Researcher: The target is a rhodanese-like domain-containing protein from Moraxellaceae: MRSSAVIKQLAITDFPAVQQDKPELHVWDVRDSKSFAEGHIVGAVNRPIEHLDASTLAGIPQGEPVYVLCGGGTKAGRAVTILEALDPTRDYVELKGGTRGAKAAGWPIVSEA

The starting design is a 67-residue minibinder: PDYVAQLFELARRGQVATAVVWARQLYRYFERRAERRHREEAERRLAELGPAVARLERMLAEVRRRQ

Structure prediction before any mutation:
């Protein structure tokens, strides 16, 4: 079993190496919709933590990891715990540093303003 | 924000593959925005990003040929 080799957390500044040539990675921003609309990393889809349920995962093919971020605090870790309880057969990767870390590193941030 | 400047700064630092990925993602983002109600702004962004994507893709291909 490779469970200990499965990446469960990744600094957001290391995510580009994982994303290289893979634009279809599943990147979920678990902040509320207002925070997301005010500014989010490009490529992220809003999945507010309060709305996570089994149907949220239905569109994700088995074997494809879900990358989870928030603003940079504890919400993404809590979301991963919820997702693991919903479907423990999948891989979830917390992006540490979140949206604030990405912005500080010069990532493109878009908004719905 | 000046996305094109951000992307070419990233490419200048040698992170061309990352710049291509983000350029494509920005382009798709503004395509969707043009379909809604922010058409004028989104079309300006697409006009900037289209040539940038093409140029960054050529830069990436050159980097890979030299590896």
């Amino acid at each position: 079993m490779r469970s200990s080799a499965v990446i469960k957390q990744l600094a957001i500044t290391d995510f580009p190496a994982v994303q290289q040539d893979k634009p279809e990675l599943h990147v979920w921003d678990v902040r509320d919709s207002k925070s997301f609309a005010e500014g989010h990393i490009v490529g992220a889809v809003n999945r507010p933590i309060e709305h996570l349920d089994a149907s949220t995962l239905a569109g994700i093919p088995q074997g494809e990891p879900v990358y989870v971020l928030c603003g940079g605090g504890t919400k993404a870790g809590r979301a991963v715990t919820i997702l693991e309880a919903l479907d423990p057969t999948r891989d979830y990767v917390e992006l540490k540093g979140g949206t604030r870390g990405a912005k500080a590193a010069g990532w493109p941030i878009v908004s719905e303003a | 924000p000046d996305y094109v400047a951000q992307l070419f700064e990233l490419a200048r630092r040698g992170q061309v593959a990352t710049a291509v990925v983000w350029a494509r993602q920005l382009y798709r983002y503004f395509e969707r925005r043009a379909e809604r109600r922010h058409r004028e702004e989104a079309e300006r962004r697409l006009a900037e990003l289209g040539p940038a994507v093409a140029r960054l893709e050529r830069m990436l291909a050159e980097v890979r040929r030299r590896q």

Where does it sit?

Modeller: Every structure and effect here comes from computation, with nothing measured. The binder's second helix lies across the target's Pro16, Gln19, Gln20 and Val42 and its C-terminal loop, from Trp107 to Glu112. The first helix also meets that loop, and the third reaches target Asp21.

Researcher: What does Val53Ile in the binder do to affinity?

Modeller: It raises predicted affinity, making this the best design so far. Neither side chain, in the third helix, holds a contact with the target. Binder Gln6 now meets target Gly106, and binder Leu10 and Gln15 meet target Pro16, so the effect may be indirect.

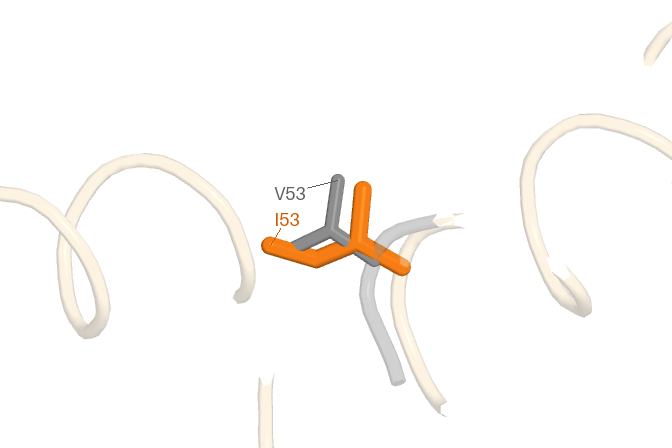
Val53Ile, with no target residue near enough to draw; close-ups show old side chains in gray, new ones in orange and target residues in blue. These views use one predicted model apiece and draw its polar contacts as dashes; the text counts only contacts that most of the models share.

Researcher: If you tried Val21Phe, what would you anticipate?

Modeller: A decline in predicted binding. In the second helix, valine touches target Gln19, Asp21 and Pro23. The ring keeps Gln19 and reaches Pro16, but the binder shifts and loses the contacts it just gained. The extra bulk seems hard to accommodate in this design.

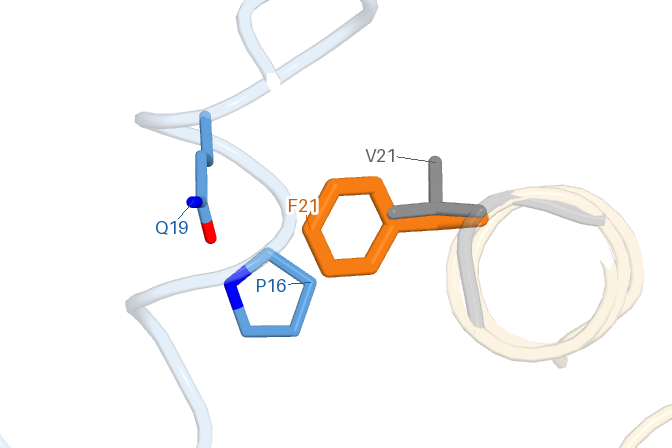
Val21Phe by target Pro16 and Gln19, with the old binder laid onto the new pose.

Researcher: Should I expect His38Tyr to leave binding intact?

Modeller: No, it is predicted to weaken it. This third-helix histidine has no lasting target contact, and tyrosine only grazes target Glu112. Contacts with target Gly106, Pro16 and Gln19 slip elsewhere, for no obvious reason.

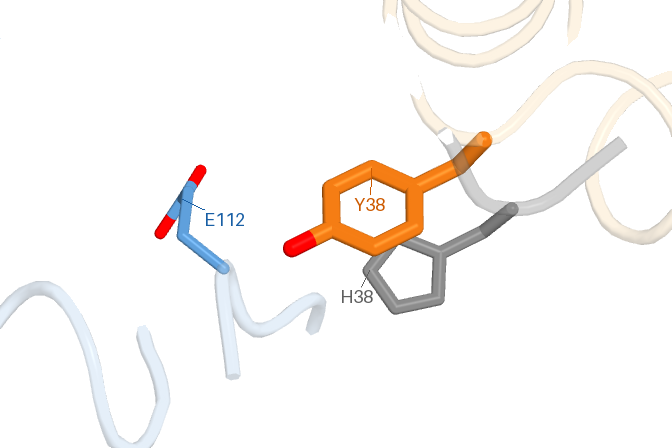
His38Tyr beside target Glu112.

Researcher: What does Leu26Arg do?

Modeller: It sharply reduces predicted affinity. Leucine, in the second helix, nestles against target Val42 and Pro108, whereas the mutant cannot be placed reliably. A long, charged side chain probably suits that hydrophobic patch poorly.

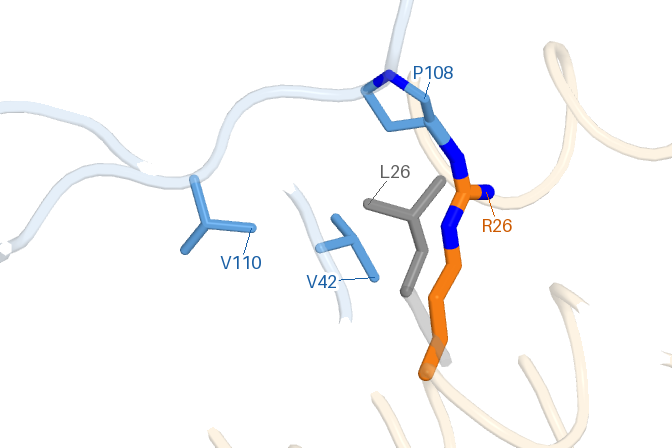
Leu26Arg near target Val42, Pro108 and Val110.

Researcher: What would you anticipate from Thr18Val, Val21Phe and His38Tyr together?

Modeller: Weaker predicted binding. Threonine, in the second helix, hydrogen-bonds to the backbone of target Pro16 and Gln20. Valine lacks the hydroxyl and lies against target Trp107 instead. Phe21 again meets target Pro16 and Gln19, and Tyr38 engages nothing. Both of those hurt alone, so valine's own effect is unclear.

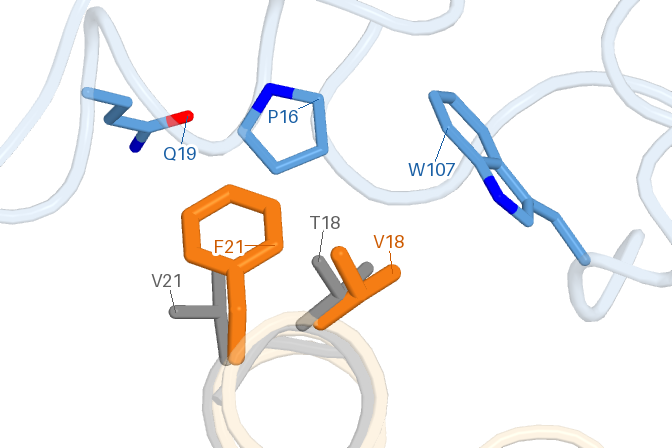
Val21Phe and Thr18Val by target Pro16, Gln19 and Trp107, with the old binder laid onto the new pose.

Researcher: Would Thr18Val, His38Tyr and Arg45Glu change binding?

Modeller: Yes, much for the worse in the prediction, with no dependable placement. Threonine's hydroxyl is gone, and a charge is reversed at binder position 45, which had no stable target contact. The blame cannot be divided.

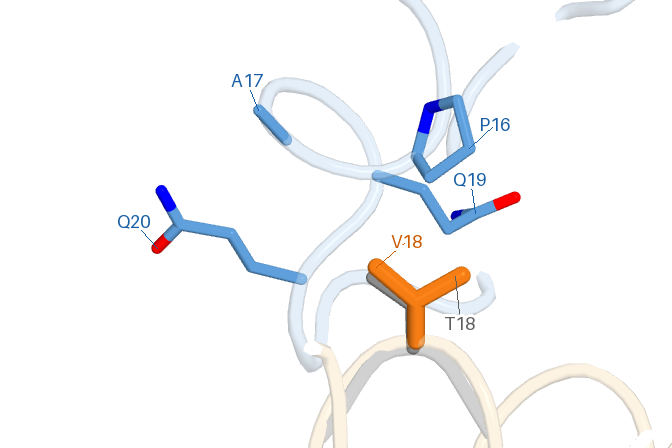
Thr18Val near target Pro16, Ala17, Gln19 and Gln20, with the mutant laid onto the earlier pose.

Researcher: What does Ala17Gly do to affinity?

Modeller: It leaves predicted affinity about the same, so alanine stays. This second-helix residue rests on target Gln20 and Asp21, while glycine just brushes Gln20. The methyl group apparently adds little.

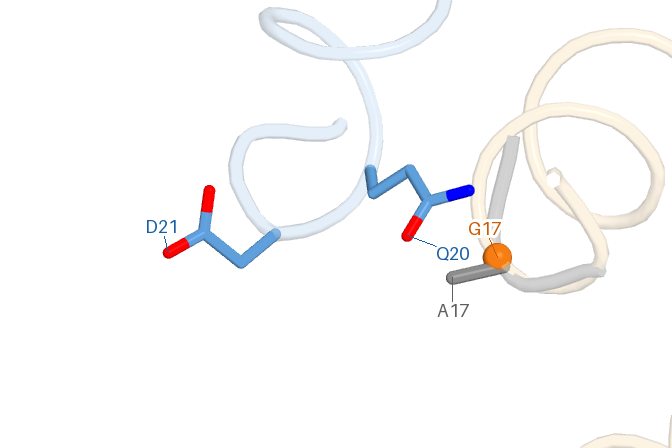
Ala17Gly beside target Gln20 and Asp21.

Researcher: And if you tried Gln15Met, Trp22Met and Gln25Val?

Modeller: A steep predicted decline, leaving the binder's position uncertain. Binder Gln15, in a loop, had touched target Pro16 and Ala17, and binder Gln25 target Val42. Binder Trp22 had spanned target Pro16, Trp107 and Pro108 and hydrogen-bonded to Gln19. Methionine offers neither its broad ring nor its donor, making that my suspect, though it is not isolated.

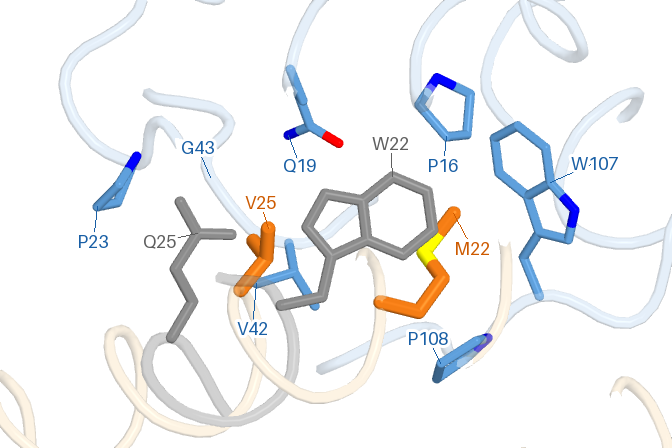
Trp22Met and Gln25Val among target Pro16, Gln19, Val42, Trp107 and Pro108.

Researcher: Should I expect Leu10Phe, Thr18Ser and Tyr29Asn to change binding?

Modeller: Yes, for the worse, as modelled. Phe10, in the first helix, trades target Pro16 for Gly106 and Trp107. Serine loses threonine's hydrogen bonds despite having a hydroxyl. Tyr29, in the second helix, covered target Val110 and hydrogen-bonded to Glu112 and the Ser111 backbone; asparagine hardly reaches, probably being too short.

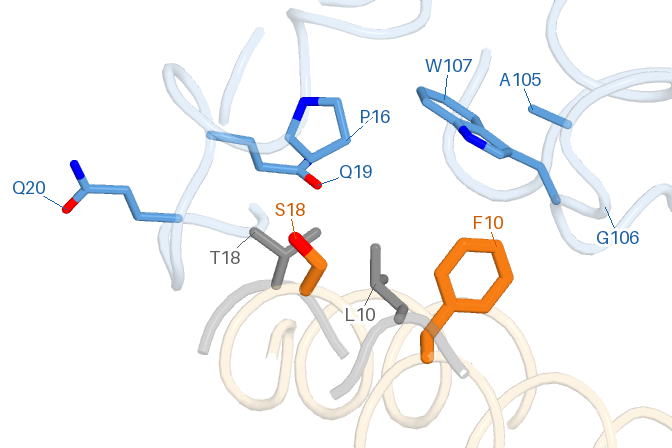
Thr18Ser and Leu10Phe near target Pro16, Gln20, Gly106 and Trp107.

Researcher: What do Thr18Val, Val21Phe and Ala34Pro do?

Modeller: They greatly raise predicted affinity, and all three carry into the best design so far. Val18 exchanges threonine's hydrogen bonds for nonpolar contact with target Pro16 and Trp107. Phe21 settles more deeply, among target Phe15, Pro16, Gln19 and Leu25. Position 34, in a binder loop, stays off the target.

Researcher: Why did that pair fare differently with His38Tyr?

Modeller: Proline may stiffen the loop and help seat the helix, but this mutant also keeps His38, so proline cannot take sole credit.

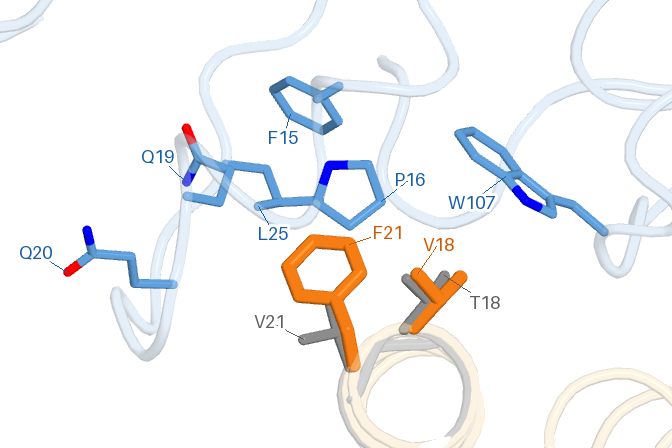
Val21Phe and Thr18Val among target Phe15, Pro16, Gln19, Leu25 and Trp107, with the old binder laid onto the new pose.

Researcher: What would you anticipate from Gln6Phe, Gln25Leu and Arg28Lys?

Modeller: A large predicted decline. Phe6 presses against target Gly106, Trp107 and Pro108, which glutamine only skimmed, and leucine keeps glutamine's contacts with target Leu25 and Val42. But lysine loses arginine's hydrogen bond to the target's Pro23 backbone, and binder Arg32 and Arg33 lose salt bridges to target Glu24 and Glu112. Those polar losses may outweigh the added packing.

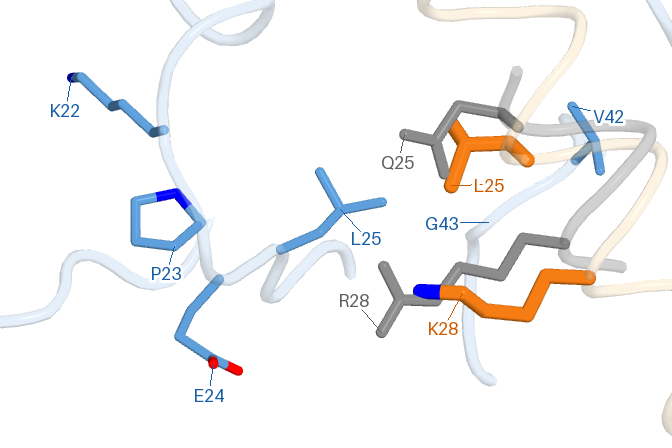
Gln25Leu and Arg28Lys near target Pro23, Glu24, Leu25 and Val42.

Researcher: Would Phe21Trp, Arg28Tyr and Arg33Gln leave binding intact?

Modeller: No, predicted binding becomes much worse. Tryptophan keeps target Pro16 and Leu25 but loses Phe15 and Gln19. Replacing the arginines removes the hydrogen bond to target Pro23 and the salt bridge to Glu112. Poorer fit and lost charge could both contribute.

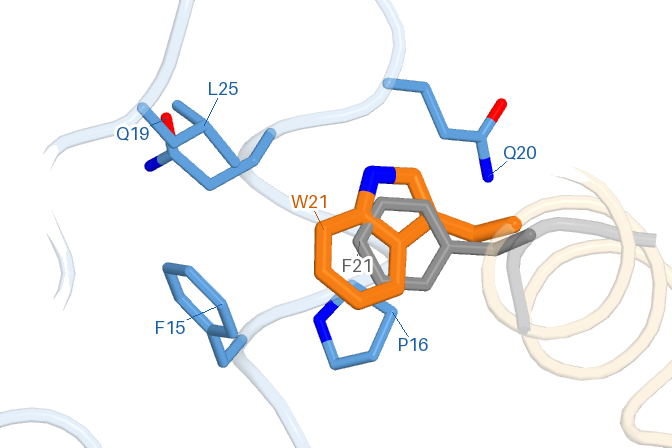
Phe21Trp near target Phe15, Pro16, Gln19 and Leu25.

Researcher: What does Arg33Phe do alone?

Modeller: It reduces predicted affinity. This loop arginine pairs with target Glu112, whereas phenylalanine finds no partner, and binder Val18 and Phe21 also lose some contact. That suggests the positive charge is useful here.

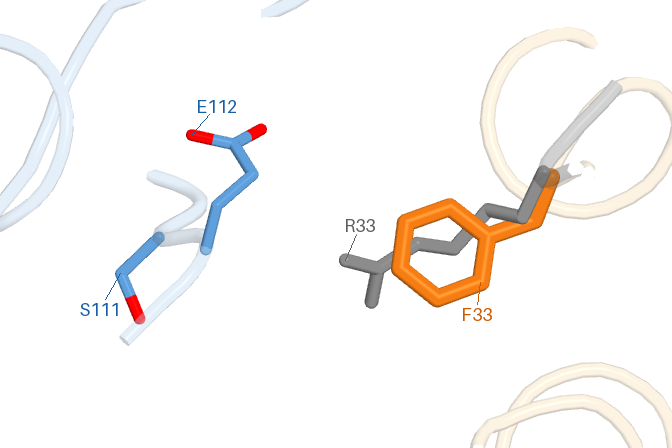
Arg33Phe near target Ser111 and Glu112.

Researcher: If you tried Phe21Ser, Leu26Phe and Arg28Val?

Modeller: I would expect far weaker binding, with no trustworthy arrangement. Serine removes the ring beside target Phe15, phenylalanine may crowd target Val42 and Pro108, and valine cannot make arginine's hydrogen bond. Any could be responsible.

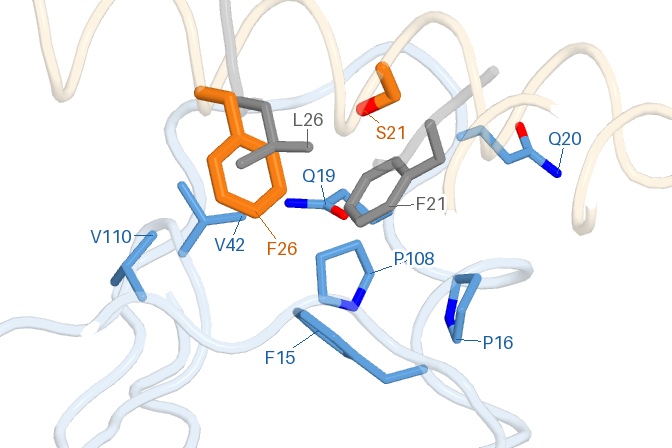
Phe21Ser and Leu26Phe near target Phe15, Pro16, Val42 and Pro108.

Researcher: Should I expect Gln6Ile, Leu26Asn and Tyr29Phe to change binding?

Modeller: Yes, predicted binding drops steeply, and the docking becomes uncertain. Binder Gln6 had only light contact. Asparagine makes the side chain facing target Val42 and Pro108 polar, and phenylalanine lacks a hydroxyl for target Glu112. That fits a preference for leucine at 26 without isolating it.

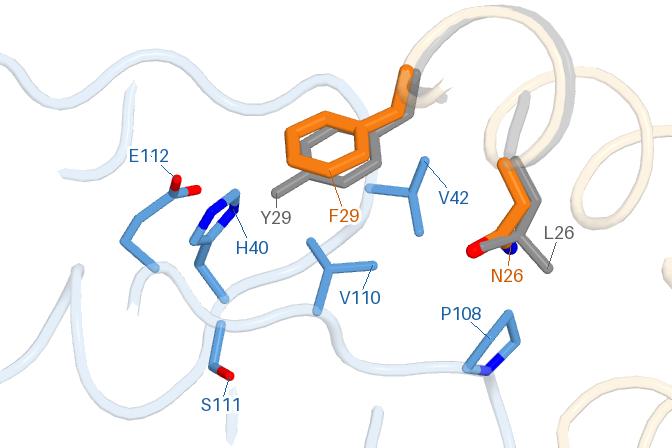
Tyr29Phe and Leu26Asn near target Val42, Pro108, Val110 and Glu112, with the mutant laid onto the earlier pose.

Researcher: What does Val18Ile do?

Modeller: It lowers predicted affinity. Both side chains meet target Pro16 and Trp107, but binder Phe21 and Gln25 now lose target Leu25. The extra carbon may prop the helix away.

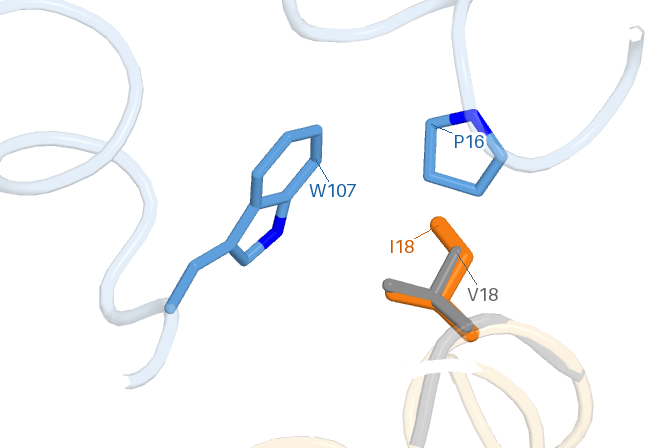
Val18Ile beside target Pro16 and Trp107.

Researcher: What would you anticipate from Gln6Glu, Leu10Tyr and Phe21Tyr?

Modeller: A large fall in predicted binding. Glu6 still only skims the target, and Tyr10 replaces leucine's packing against target Trp107 with a hydrogen bond. Tyr21 keeps Gln19 but loses target Phe15, Pro16 and Leu25, perhaps because its hydroxyl suits that nonpolar pocket badly.

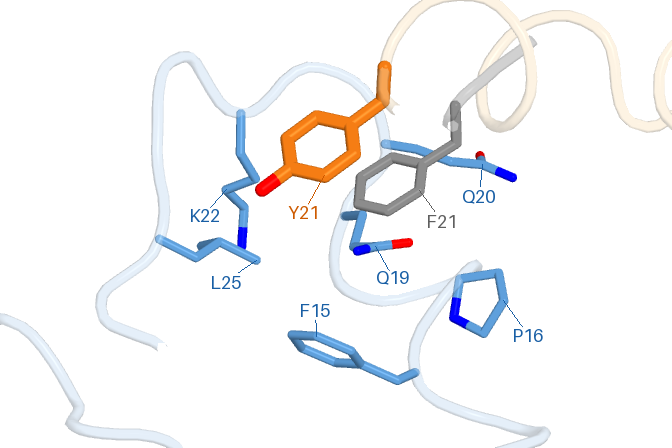
Phe21Tyr near target Phe15, Pro16, Gln19 and Leu25.

Researcher: Would Leu10Tyr, Gln15Met and Phe21Leu change binding?

Modeller: Yes, for the better in the prediction, and all three are kept. Tyr10 rests on target Pro16 and hydrogen-bonds to Trp107 and the Ala105 backbone. Met15 reaches target Pro16 and Ala17, which glutamine had left. Leu21 gives up the ring's pocket and lies against target Gln19 and Glu24. The credit cannot be separated, though Tyr10 and Met15 each appeared in a poorer mutant, so context seems to matter.

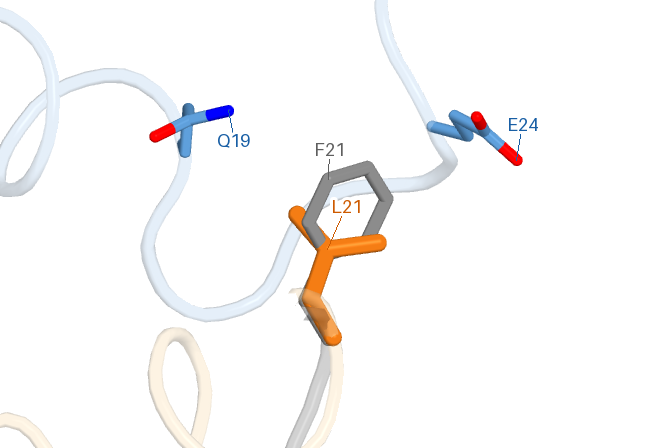
Phe21Leu beside target Gln19 and Glu24, with the old binder laid onto the new pose.

Researcher: Which design is best overall?

Modeller: That last one, predicted to bind far better than the start, with a confidently modelled interface. It carries Leu10Tyr, Gln15Met, Thr18Val, Val21Leu, Ala34Pro and Val53Ile: PDYVAQLFEYARRGMVAVAVLWARQLYRYFERRPERRHREEAERRLAELGPAIARLERMLAEVRRRQ

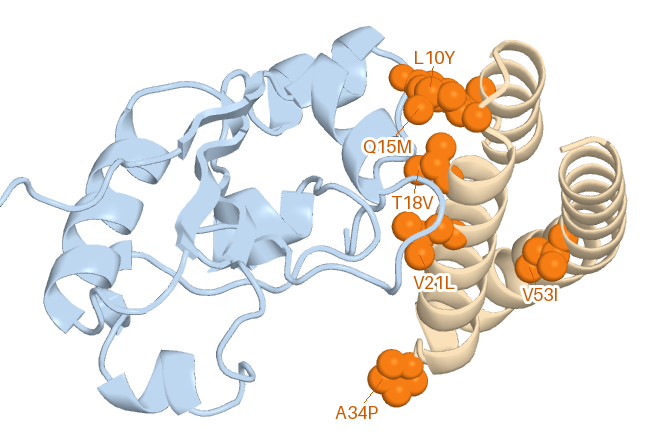
The final complex, with the target pale blue, the binder pale orange and side chains that differ from the start as orange spheres.

Researcher: So what does this target want from a binder?

Modeller: The predictions favor a hydrophobic centre on the second helix: Trp22 across target Pro16, Trp107 and Pro108, Leu26 against Val42 and Pro108, and a compact Val18 by Pro16. Position 21 takes leucine or, in the right setting, phenylalanine. Tyr10 and Met15 together cover more of target Pro16.

Around that centre, they favor polar partners: binder Tyr3 for the target's Ile109 backbone, Tyr29 and Arg33 for Ser111 and Glu112, Gln25 and Arg28 for Glu24, and Arg64 for Asp21. Pro34 and Ile53 seem worth keeping despite lying off the interface.

They disfavor arginine at 26, isoleucine at 18, phenylalanine at 33 and tyrosine at 38, each tested alone. Replacing Trp22, Arg28 or Tyr29, or putting serine, tyrosine or tryptophan at 21, also looks risky, though that evidence comes only from combined mutations.